# Side-chain swaps in a nanobody against a PCu(A)C copper chaperone

The target was the copper chaperone PCu(A)C from Leptospira idonii.

Target sequence: MREKANSHFPIIFMRVLLFQKINITNLTILLLFQVNLFFSCTKETGREKEEGAIVADLWMRPRPPGVRMVSIYGKIQNNGSYERKILSWQSSSFSSLEMHESKLDEKGIMRMKEIPLPVVLPVGESNWEPGSTHIMGIGAVSEKEEEAFLEVQWEDGKKSVWKVEIRK

Starting nanobody, numbered sequentially along its chain: EVQLQASGGGLVQAGGSLRLSCAASRSLDRFINAGWYRQAPGKQRELVASIAINDDTIYPDSVKGRFAISRDNAENTVYLQMNSLKPEDTAVYYCNTVTFDFKQFWGQGTQVTVSS

Predicted starting complex, target first:
């Protein structure tokens, strides 16, 4: 009985290996093909919508010596179908970033007021300009005159990087 | 449109103190930054102290611990308290303010002379 099992095992094992080798090879080609199709389909479906629809055109002036704060201005175009919310942001160029607006107080005097996070970006154009709304870069790290990059964390878990150009 | 009046300079012995004042013709909350600079004969103007609208301050190592910048928004005045003065602090001192669009305004200088 034991010798019978051993004799059957090698013959059965060899036929199973050949069948598995052929099936494994075809399955591997099919799996690679299916994975490629799924990746392509996912990429097309997940990315053809307005995900890259936020276009930022941001600028700041060169900082004078001894000044470590800067106002950042520009236009943000939300070409998507829904408002977006900035949950947080940071930059290696600054210790912190704050959104500020200019508002008249009870005495008719123009005052700066921080807009707390999350910052809402409505559909269409947002125009951040002197005398209205701007980003304040606080605690500039370098004395070098160089462009800054803002890392934006959206409420939906996605991230963007916005370039801030220097304009004289 | 903005006028700055610097005052409080004078002659003082080494180790003494002076307080400089810079009175602005406009409310200080219009400026992102205010500062004090100095220029000794034959040298370039250098930062002495700055104060941002959020009260953050900057001091170079040469004055850190001896000088203190402050502001009084009610009086529209920026101050520089200078303690433990050294002959090397002898210079003309200038105050400056900077708007949010980085337009700068400068006061006329006030002479500080520190004798040995």
């Amino acid at each position: 009985m034991r010798e019978k099992a051993n004799s059957h095992f090698p013959i059965i094992f060899m036929r199973v290996l050949l069948f598995q080798k052929i099936n494994i090879t075809n399955l591997t080609i099919l799996l690679l093909f299916q994975v490629n199709l799924f990746f392509s389909c996912t990429k097309e479906t997940g990315r053809e919508k307005e995900e890259g629809a936020i276009v930022a055109d941001l600028w700041m002036r060169p900082r004078p010596p001894g000044v470590r704060m800067v106002s950042i201005y520009g236009k943000i175009q939300n070409n998507g179908s829904y408002e977006r919310k900035i949950l947080s942001w940071q930059s290696s160029s600054f210790s912190s970033l704050e959104m500020h607006e200019s508002k008249l107080d009870e005495k008719g005097i123009m005052r700066m007021k921080e807009i707390p996070l999350p910052v809402v970006l409505p559909v269409g154009e947002s125009n951040w300009e002197p005398g209205s709304t701007h980003i304040m870069g606080i605690g500039a790290v370098s004395e070098k005159e160089e462009e800054a990059f803002l890392e934006v964390q959206w409420e939906d878990g996605k991230k963007s990087v916005w370039k801030v150009e220097i304009r004289k | 449109e903005v006028q700055l009046q610097a005052s409080g300079g004078g002659l003082v012995q080494a180790g003494g103190s002076l307080r400089l004042s810079c009175a602005a013709s406009r409310s200080l909350d219009r400026f992102i930054n205010a500062g004090w600079y100095r220029q000794a004969p034959g040298k370039q103007r250098e930062l002495v102290a700055s104060i941002a609208i959020n009260d953050d301050t900057i001091y170079p190592d040469s004055v850190k611990g001896r000088f203190a910048i402050s502001r009084d928004n009610a009086e529209n005045t920026v101050y520089l308290q200078m303690n433990s003065l050294k002959p090397e602090d002898t210079a003309v001192y200038y105050c400056n303010t900077v708007t949010f669009d980085f337009k700068q305004f400068w006061g006329q200088g006030t002479q500080v002379t520190v004798s040995s």

All structures and outcomes here came from computed predictions of the interface, not from measurements.

## Design 1: Phe102Thr

Phe102Thr, in CDR3, was computed to be favorable relative to the starting nanobody. Phenylalanine had lain against the target's Arg61 to Pro64 stretch, Val67 and Val70. Threonine kept only the packing on Arg61 and Pro64, but hydrogen-bonded to the backbone of Pro62, while the binder's Val98 also reached Pro64. Trading a rigid ring for a bond to exposed backbone may have suited this loop. This design became the current lead.

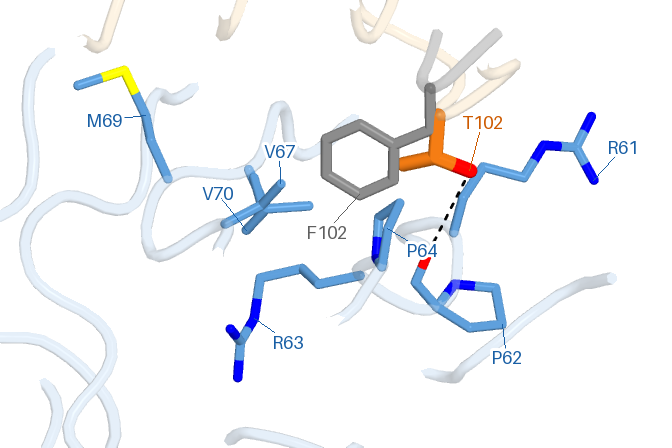
Phe102Thr beside target Arg61 to Pro64, Val67 and Val70, with the old side chain gray, the new one orange and target residues blue. Each close-up shows one of several predicted models, with close polar atoms joined by dashes; the text follows the consensus of the predictions, so the two can differ.

## Design 2: Ile58Glu/Phe100Tyr

Ile58Glu/Phe100Tyr was computed to be strongly unfavorable, so the current lead stood. In CDR2, Glu58 added a salt bridge to isoleucine's packing on target Arg68. In CDR3, Tyr100 stayed on target Met112 and Met136, and its backbone bonded to Ser71. The binder's Thr102, however, lost target Pro64. Polar groups must shed water to enter an interface, which may have offset the new bonds, though neither swap could be blamed individually.

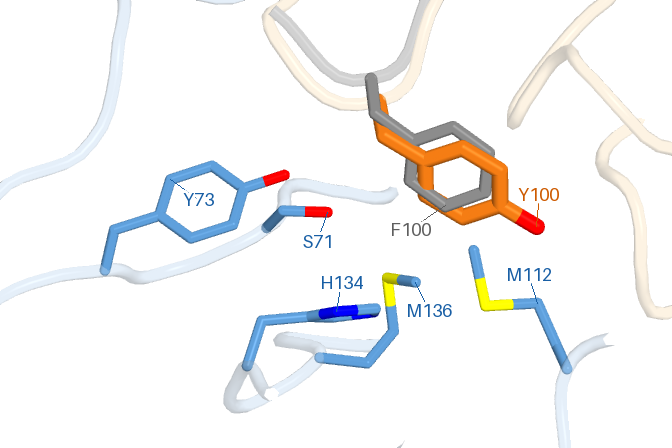
Phe100Tyr with target Ser71, Tyr73, Met112 and Met136.

## Design 3: Asp29Leu/Phe100Leu

The pair Asp29Leu/Phe100Leu was computed to be favorable, and both swaps entered the current lead. Asp29, in CDR1, had by then only grazed target Arg111; leucine instead rested on Ile109 and made a backbone-to-backbone hydrogen bond with Met110. Leu100 kept target Ser71 and Met136 and exchanged Met112 for Met110. The binder's Asp101 gained a bond to target Tyr73, although its Ile32 left Val70 and Met136. Aliphatic side chains plausibly suited these nonpolar strand surfaces, but the credit could not be divided.

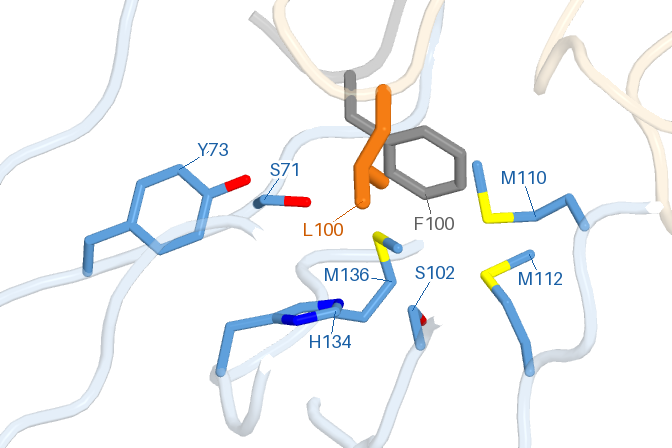
Phe100Leu with target Ser71, Met110, Met112 and Met136.

## Design 4: Gln104Arg

On its own, Gln104Arg was computed to be strongly unfavorable and was discarded. The CDR3 glutamine had rested on target Pro64, whereas the arginine variant could not be placed reliably on the target. A long, positive side chain may have been unwelcome near the target's Arg61 and Arg63, but no dependable structure was available to check this.

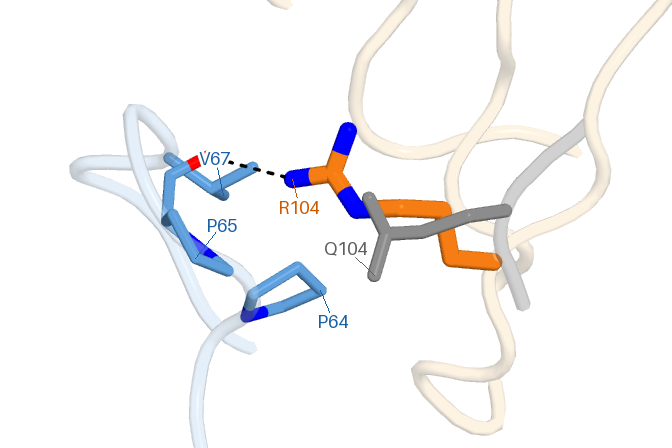
Gln104Arg near target Pro64, Pro65 and Val67.

## Design 5: Ile32Arg/Asp101Tyr

Ile32Arg/Asp101Tyr was computed to be highly unfavorable, leaving the current lead in place. Ile32 in CDR1 had packed against target Met69, and Asp101 in CDR3 had hydrogen-bonded to Tyr73. With both replaced, the binding mode became uncertain. A charge at a nonpolar contact or a bulky ring in place of a small hydrogen-bond acceptor could each have been responsible.

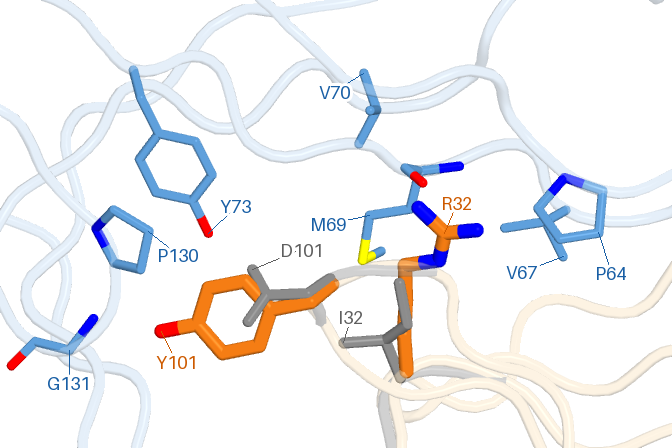
Ile32Arg/Asp101Tyr laid onto the earlier design's pose, with target Met69, Val70 and Tyr73.

## Design 6: Val98Asp/Asp101His

Within CDR3, Val98Asp/Asp101His was computed to be very unfavorable, and neither swap was kept. Val98 had sat against target Pro64 and Val67, nonpolar partners that offer a carboxylate little, and His101 replaced the aspartate that bonded to Tyr73. No trustworthy complex emerged. Both designs that removed Asp101 ended this way, hinting that it mattered, although each also put a charge at a hydrophobic position.

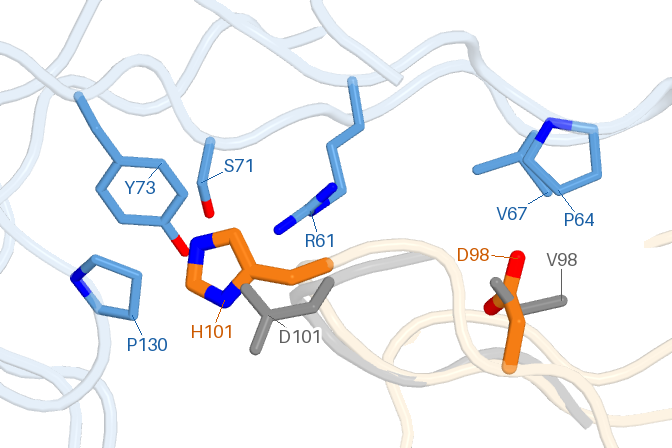
Val98Asp/Asp101His laid onto the earlier design's pose, with target Pro64, Val67 and Tyr73.

## Design 7: Arg30Asn/Thr102Met

Together, Arg30Asn/Thr102Met were computed to be favorable and were carried into the current lead. Arg30, in CDR1, had leaned on target Leu104 and Gly108; the shorter asparagine hydrogen-bonded to the backbone of Met110. Met102 gave up threonine's bond to target Pro62 but spread over Arg61, Arg63, Pro64, Val67 and Val70. The binder's Ser27 also reached target Ile109, and its Leu100 gained Met112 and a backbone bond to Ser71. Flexible methionine may have recovered phenylalanine's coverage without its rigid bulk, though its share of the gain was unresolved.

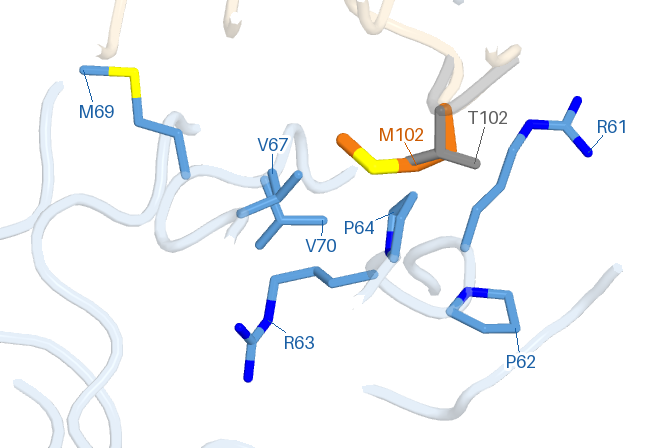
Thr102Met with target Arg61, Arg63, Pro64, Val67 and Val70.

## Design 8: Asn33His/Ser50Tyr

Asn33His/Ser50Tyr was computed to be markedly unfavorable and was dropped. Asn33 in CDR1 had touched target Val67, and Ser50 in CDR2 had bonded to the backbone of Gly66. His33 found no consistent partner, while Tyr50 lost that bond and settled on Val67. The nanobody shifted, and CDR1 lost its packing on target Ile109 and its bond to Met110. The rings probably needed more room than this loop allowed.

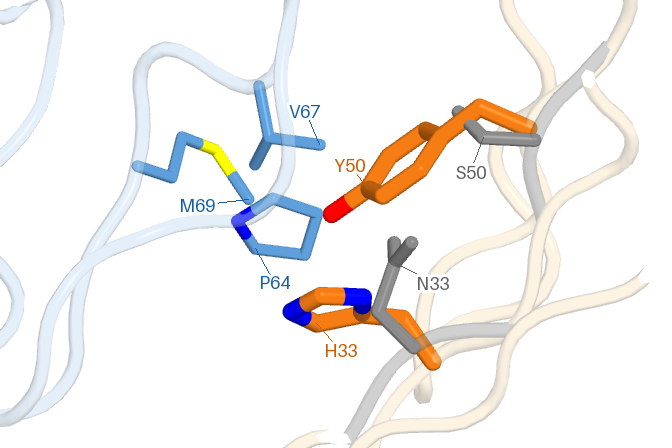
Ser50Tyr/Asn33His near target Pro64, Val67 and Met69, with the old binder laid onto the new pose.

## Design 9: Asn54Asp/Leu100Phe

Combining Asn54Asp/Leu100Phe was computed to be unfavorable, so the current lead remained. Asp54, in CDR2, still touched target Met69, now presenting a charge to a nonpolar partner. Phe100 retained target Met112 and Met136 but lost leucine's contacts with Ser71, Met110 and His134. The binder's Ile32 regained target Val70 and Met136, while its Asp101 lost Tyr73. Either the charge or the rearranged packing could have been the cost.

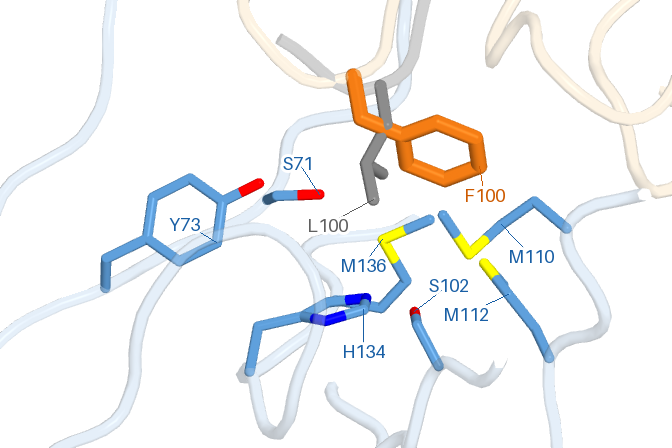
Leu100Phe with target Ser71, Met110, Met112, His134 and Met136.

## Design 10: Ser50Asn/Gln104Asn

Ser50Asn/Gln104Asn was computed to be strongly unfavorable and went no further. Asn50 merely brushed target Gly66, where serine had made a hydrogen bond, and the shortened side chain at binder position 104 scarcely reached Pro64. The binder's Leu100 and Met102 lost contacts too. Both swaps preserved polarity, suggesting that precise length and geometry mattered along this target loop.

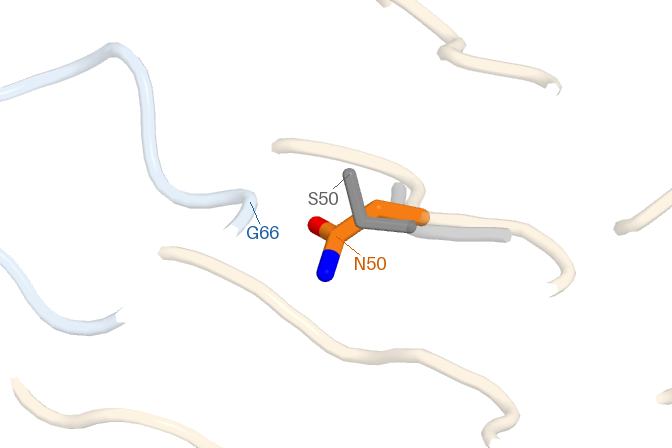
Ser50Asn beside target Gly66.

## Design 11: Leu29Phe

Leu29Phe was computed to be essentially neutral, and the current lead kept its leucine. Phenylalanine packed on target Ile109 as leucine had, and the binder's Asn30 gained a bond to the backbone of Gly108. This position apparently accepted either hydrophobic shape, with no reward for extra size.

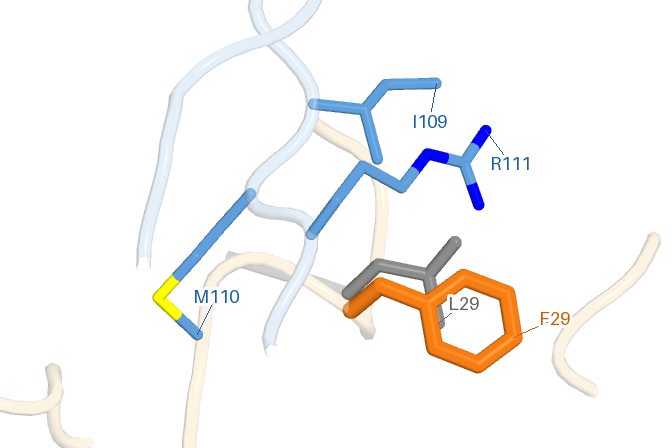
Leu29Phe with target Ile109, Met110 and Arg111.

## Design 12: Ile53Leu/Leu100Phe

The effect of Ile53Leu/Leu100Phe was computed to be about neutral, and it was not adopted. Leu53, in CDR2, kept target Met112 but lost Met69. Phe100 again touched only Met112 and Met136, with the same gains at binder Ile32 and loss at Asp101 as in design 9. Phenylalanine was therefore tolerable here, suggesting that Asn54Asp had caused that earlier setback, unless Leu53 was compensating.

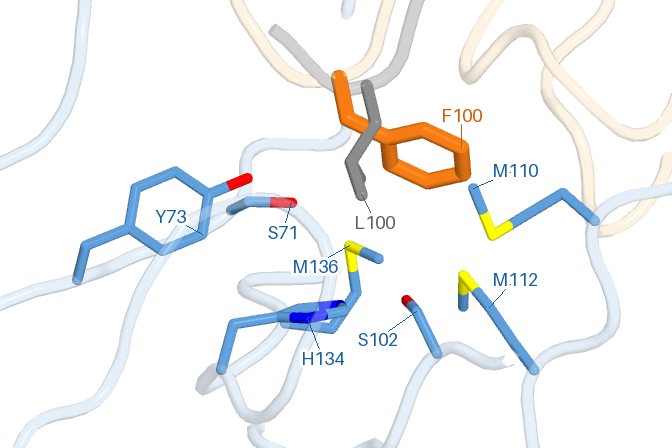
Leu100Phe with target Ser71, Tyr73, Met112 and Met136.

## Design 13: Ile32Asp/Leu100Glu

Ile32Asp/Leu100Glu was computed to be unfavorable, and the current lead was retained. Asp32 left target Met69 for Met112, bonding to its backbone. Glu100 abandoned the target's methionines and hydrogen-bonded to Tyr73, His134 and the backbone of Gly131. The nanobody moved, and its Ser27 and Leu29 came off target Ile109. The new polar bonds apparently did not repay the lost hydrophobic packing.

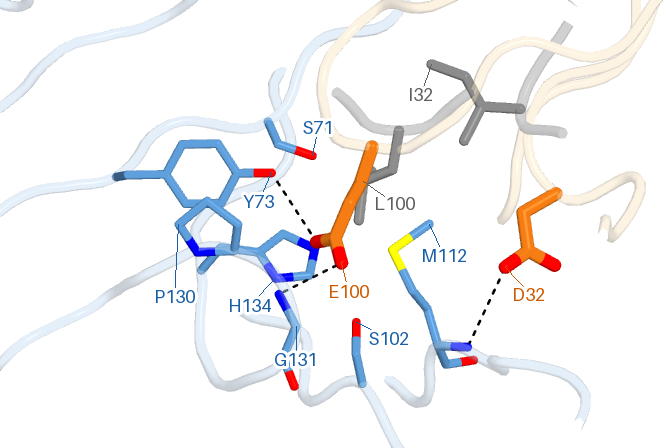
Leu100Glu/Ile32Asp with target Tyr73, Met112, Gly131 and His134.

## Design 14: Ala52Pro/Ile58Met

In CDR2, Ala52Pro/Ile58Met was computed to be neither favorable nor unfavorable, leaving the current lead unchanged. Proline touched target Met69 as alanine had, and methionine took over isoleucine's packing on Arg68. Preserving both the nonpolar character and the partners probably explained the lack of effect.

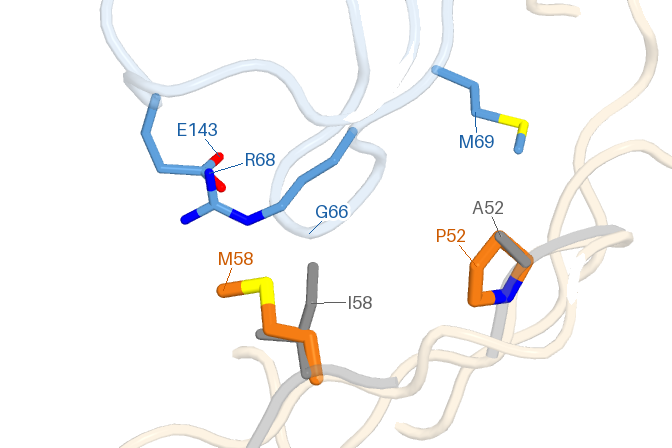
Ile58Met/Ala52Pro with target Arg68 and Met69.

## Design 15: Asn33Leu

The single swap Asn33Leu was computed to be strongly unfavorable and was not kept. Leucine still met target Val67, seemingly a good hydrophobic match, yet the nanobody shifted. Its Ser27 lost target Ile109, its Asn30 lost Met110, and its Ile32 lost Met69, despite new packing elsewhere. With a similar shift in design 8, this suggested that asparagine's compact polar side chain helped position CDR1.

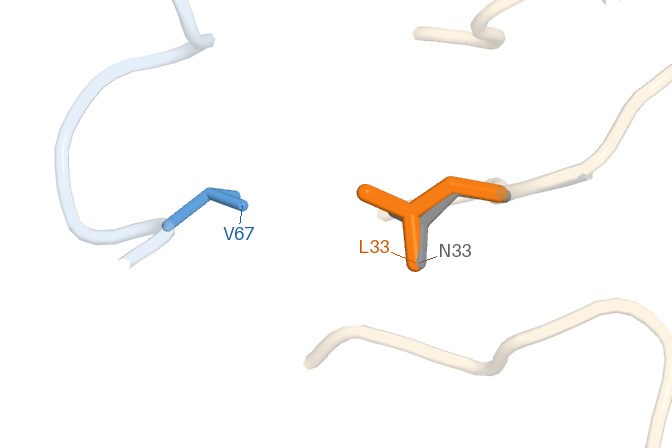
Asn33Leu beside target Val67, with the old binder laid onto the new pose.

## The final lead

Design 7 was the best overall, carrying Asp29Leu/Arg30Asn/Phe100Leu/Phe102Met. It was computed to be far more favorable than the starting nanobody, with a confidently predicted interface.

Final sequence: EVQLQASGGGLVQAGGSLRLSCAASRSLLNFINAGWYRQAPGKQRELVASIAINDDTIYPDSVKGRFAISRDNAENTVYLQMNSLKPEDTAVYYCNTVTLDMKQFWGQGTQVTVSS

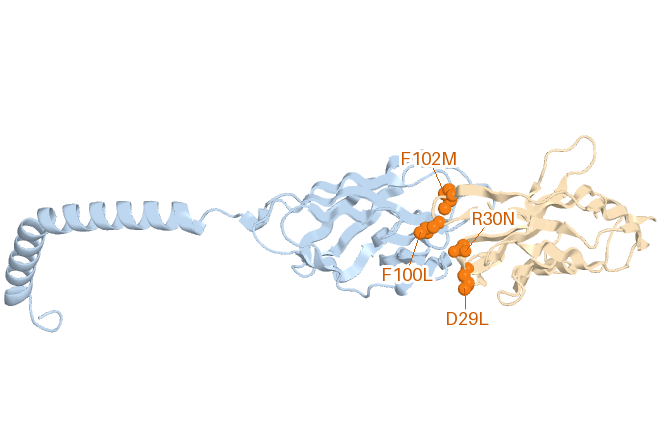
The final complex, with the target pale blue, the binder pale orange and side chains that differ from the start as orange spheres.

## What this target wanted from a binder

The predictions favored nonpolar packing supported by well-placed hydrogen bonds. In CDR3, they favored Leu100 against target Met110, Met112 and Met136, with phenylalanine tolerated in one pairing, and flexible Met102 across the Arg61 to Val70 region. Val98 and Gln104 covered target Pro64, while Asp101 bonded to Tyr73.

In CDR1, the preferred designs had leucine or phenylalanine at position 29 against target Ile109, Asn30 bonding to the Met110 backbone, Ile32 on Met69, and Asn33 beside Val67. In CDR2, they kept small Ser50 at the target's Gly66 backbone and nonpolar residues at positions 52, 53 and 58.

The clearest swaps to avoid were Gln104Arg and Asn33Leu, each unfavorable alone. Paired swaps also argued, less directly, against new charges at binder positions 32, 54, 58, 98 and 100, and against replacing Ser50 or Asp101. Extra salt bridges or hydrogen bonds did not improve the prediction when they displaced existing packing.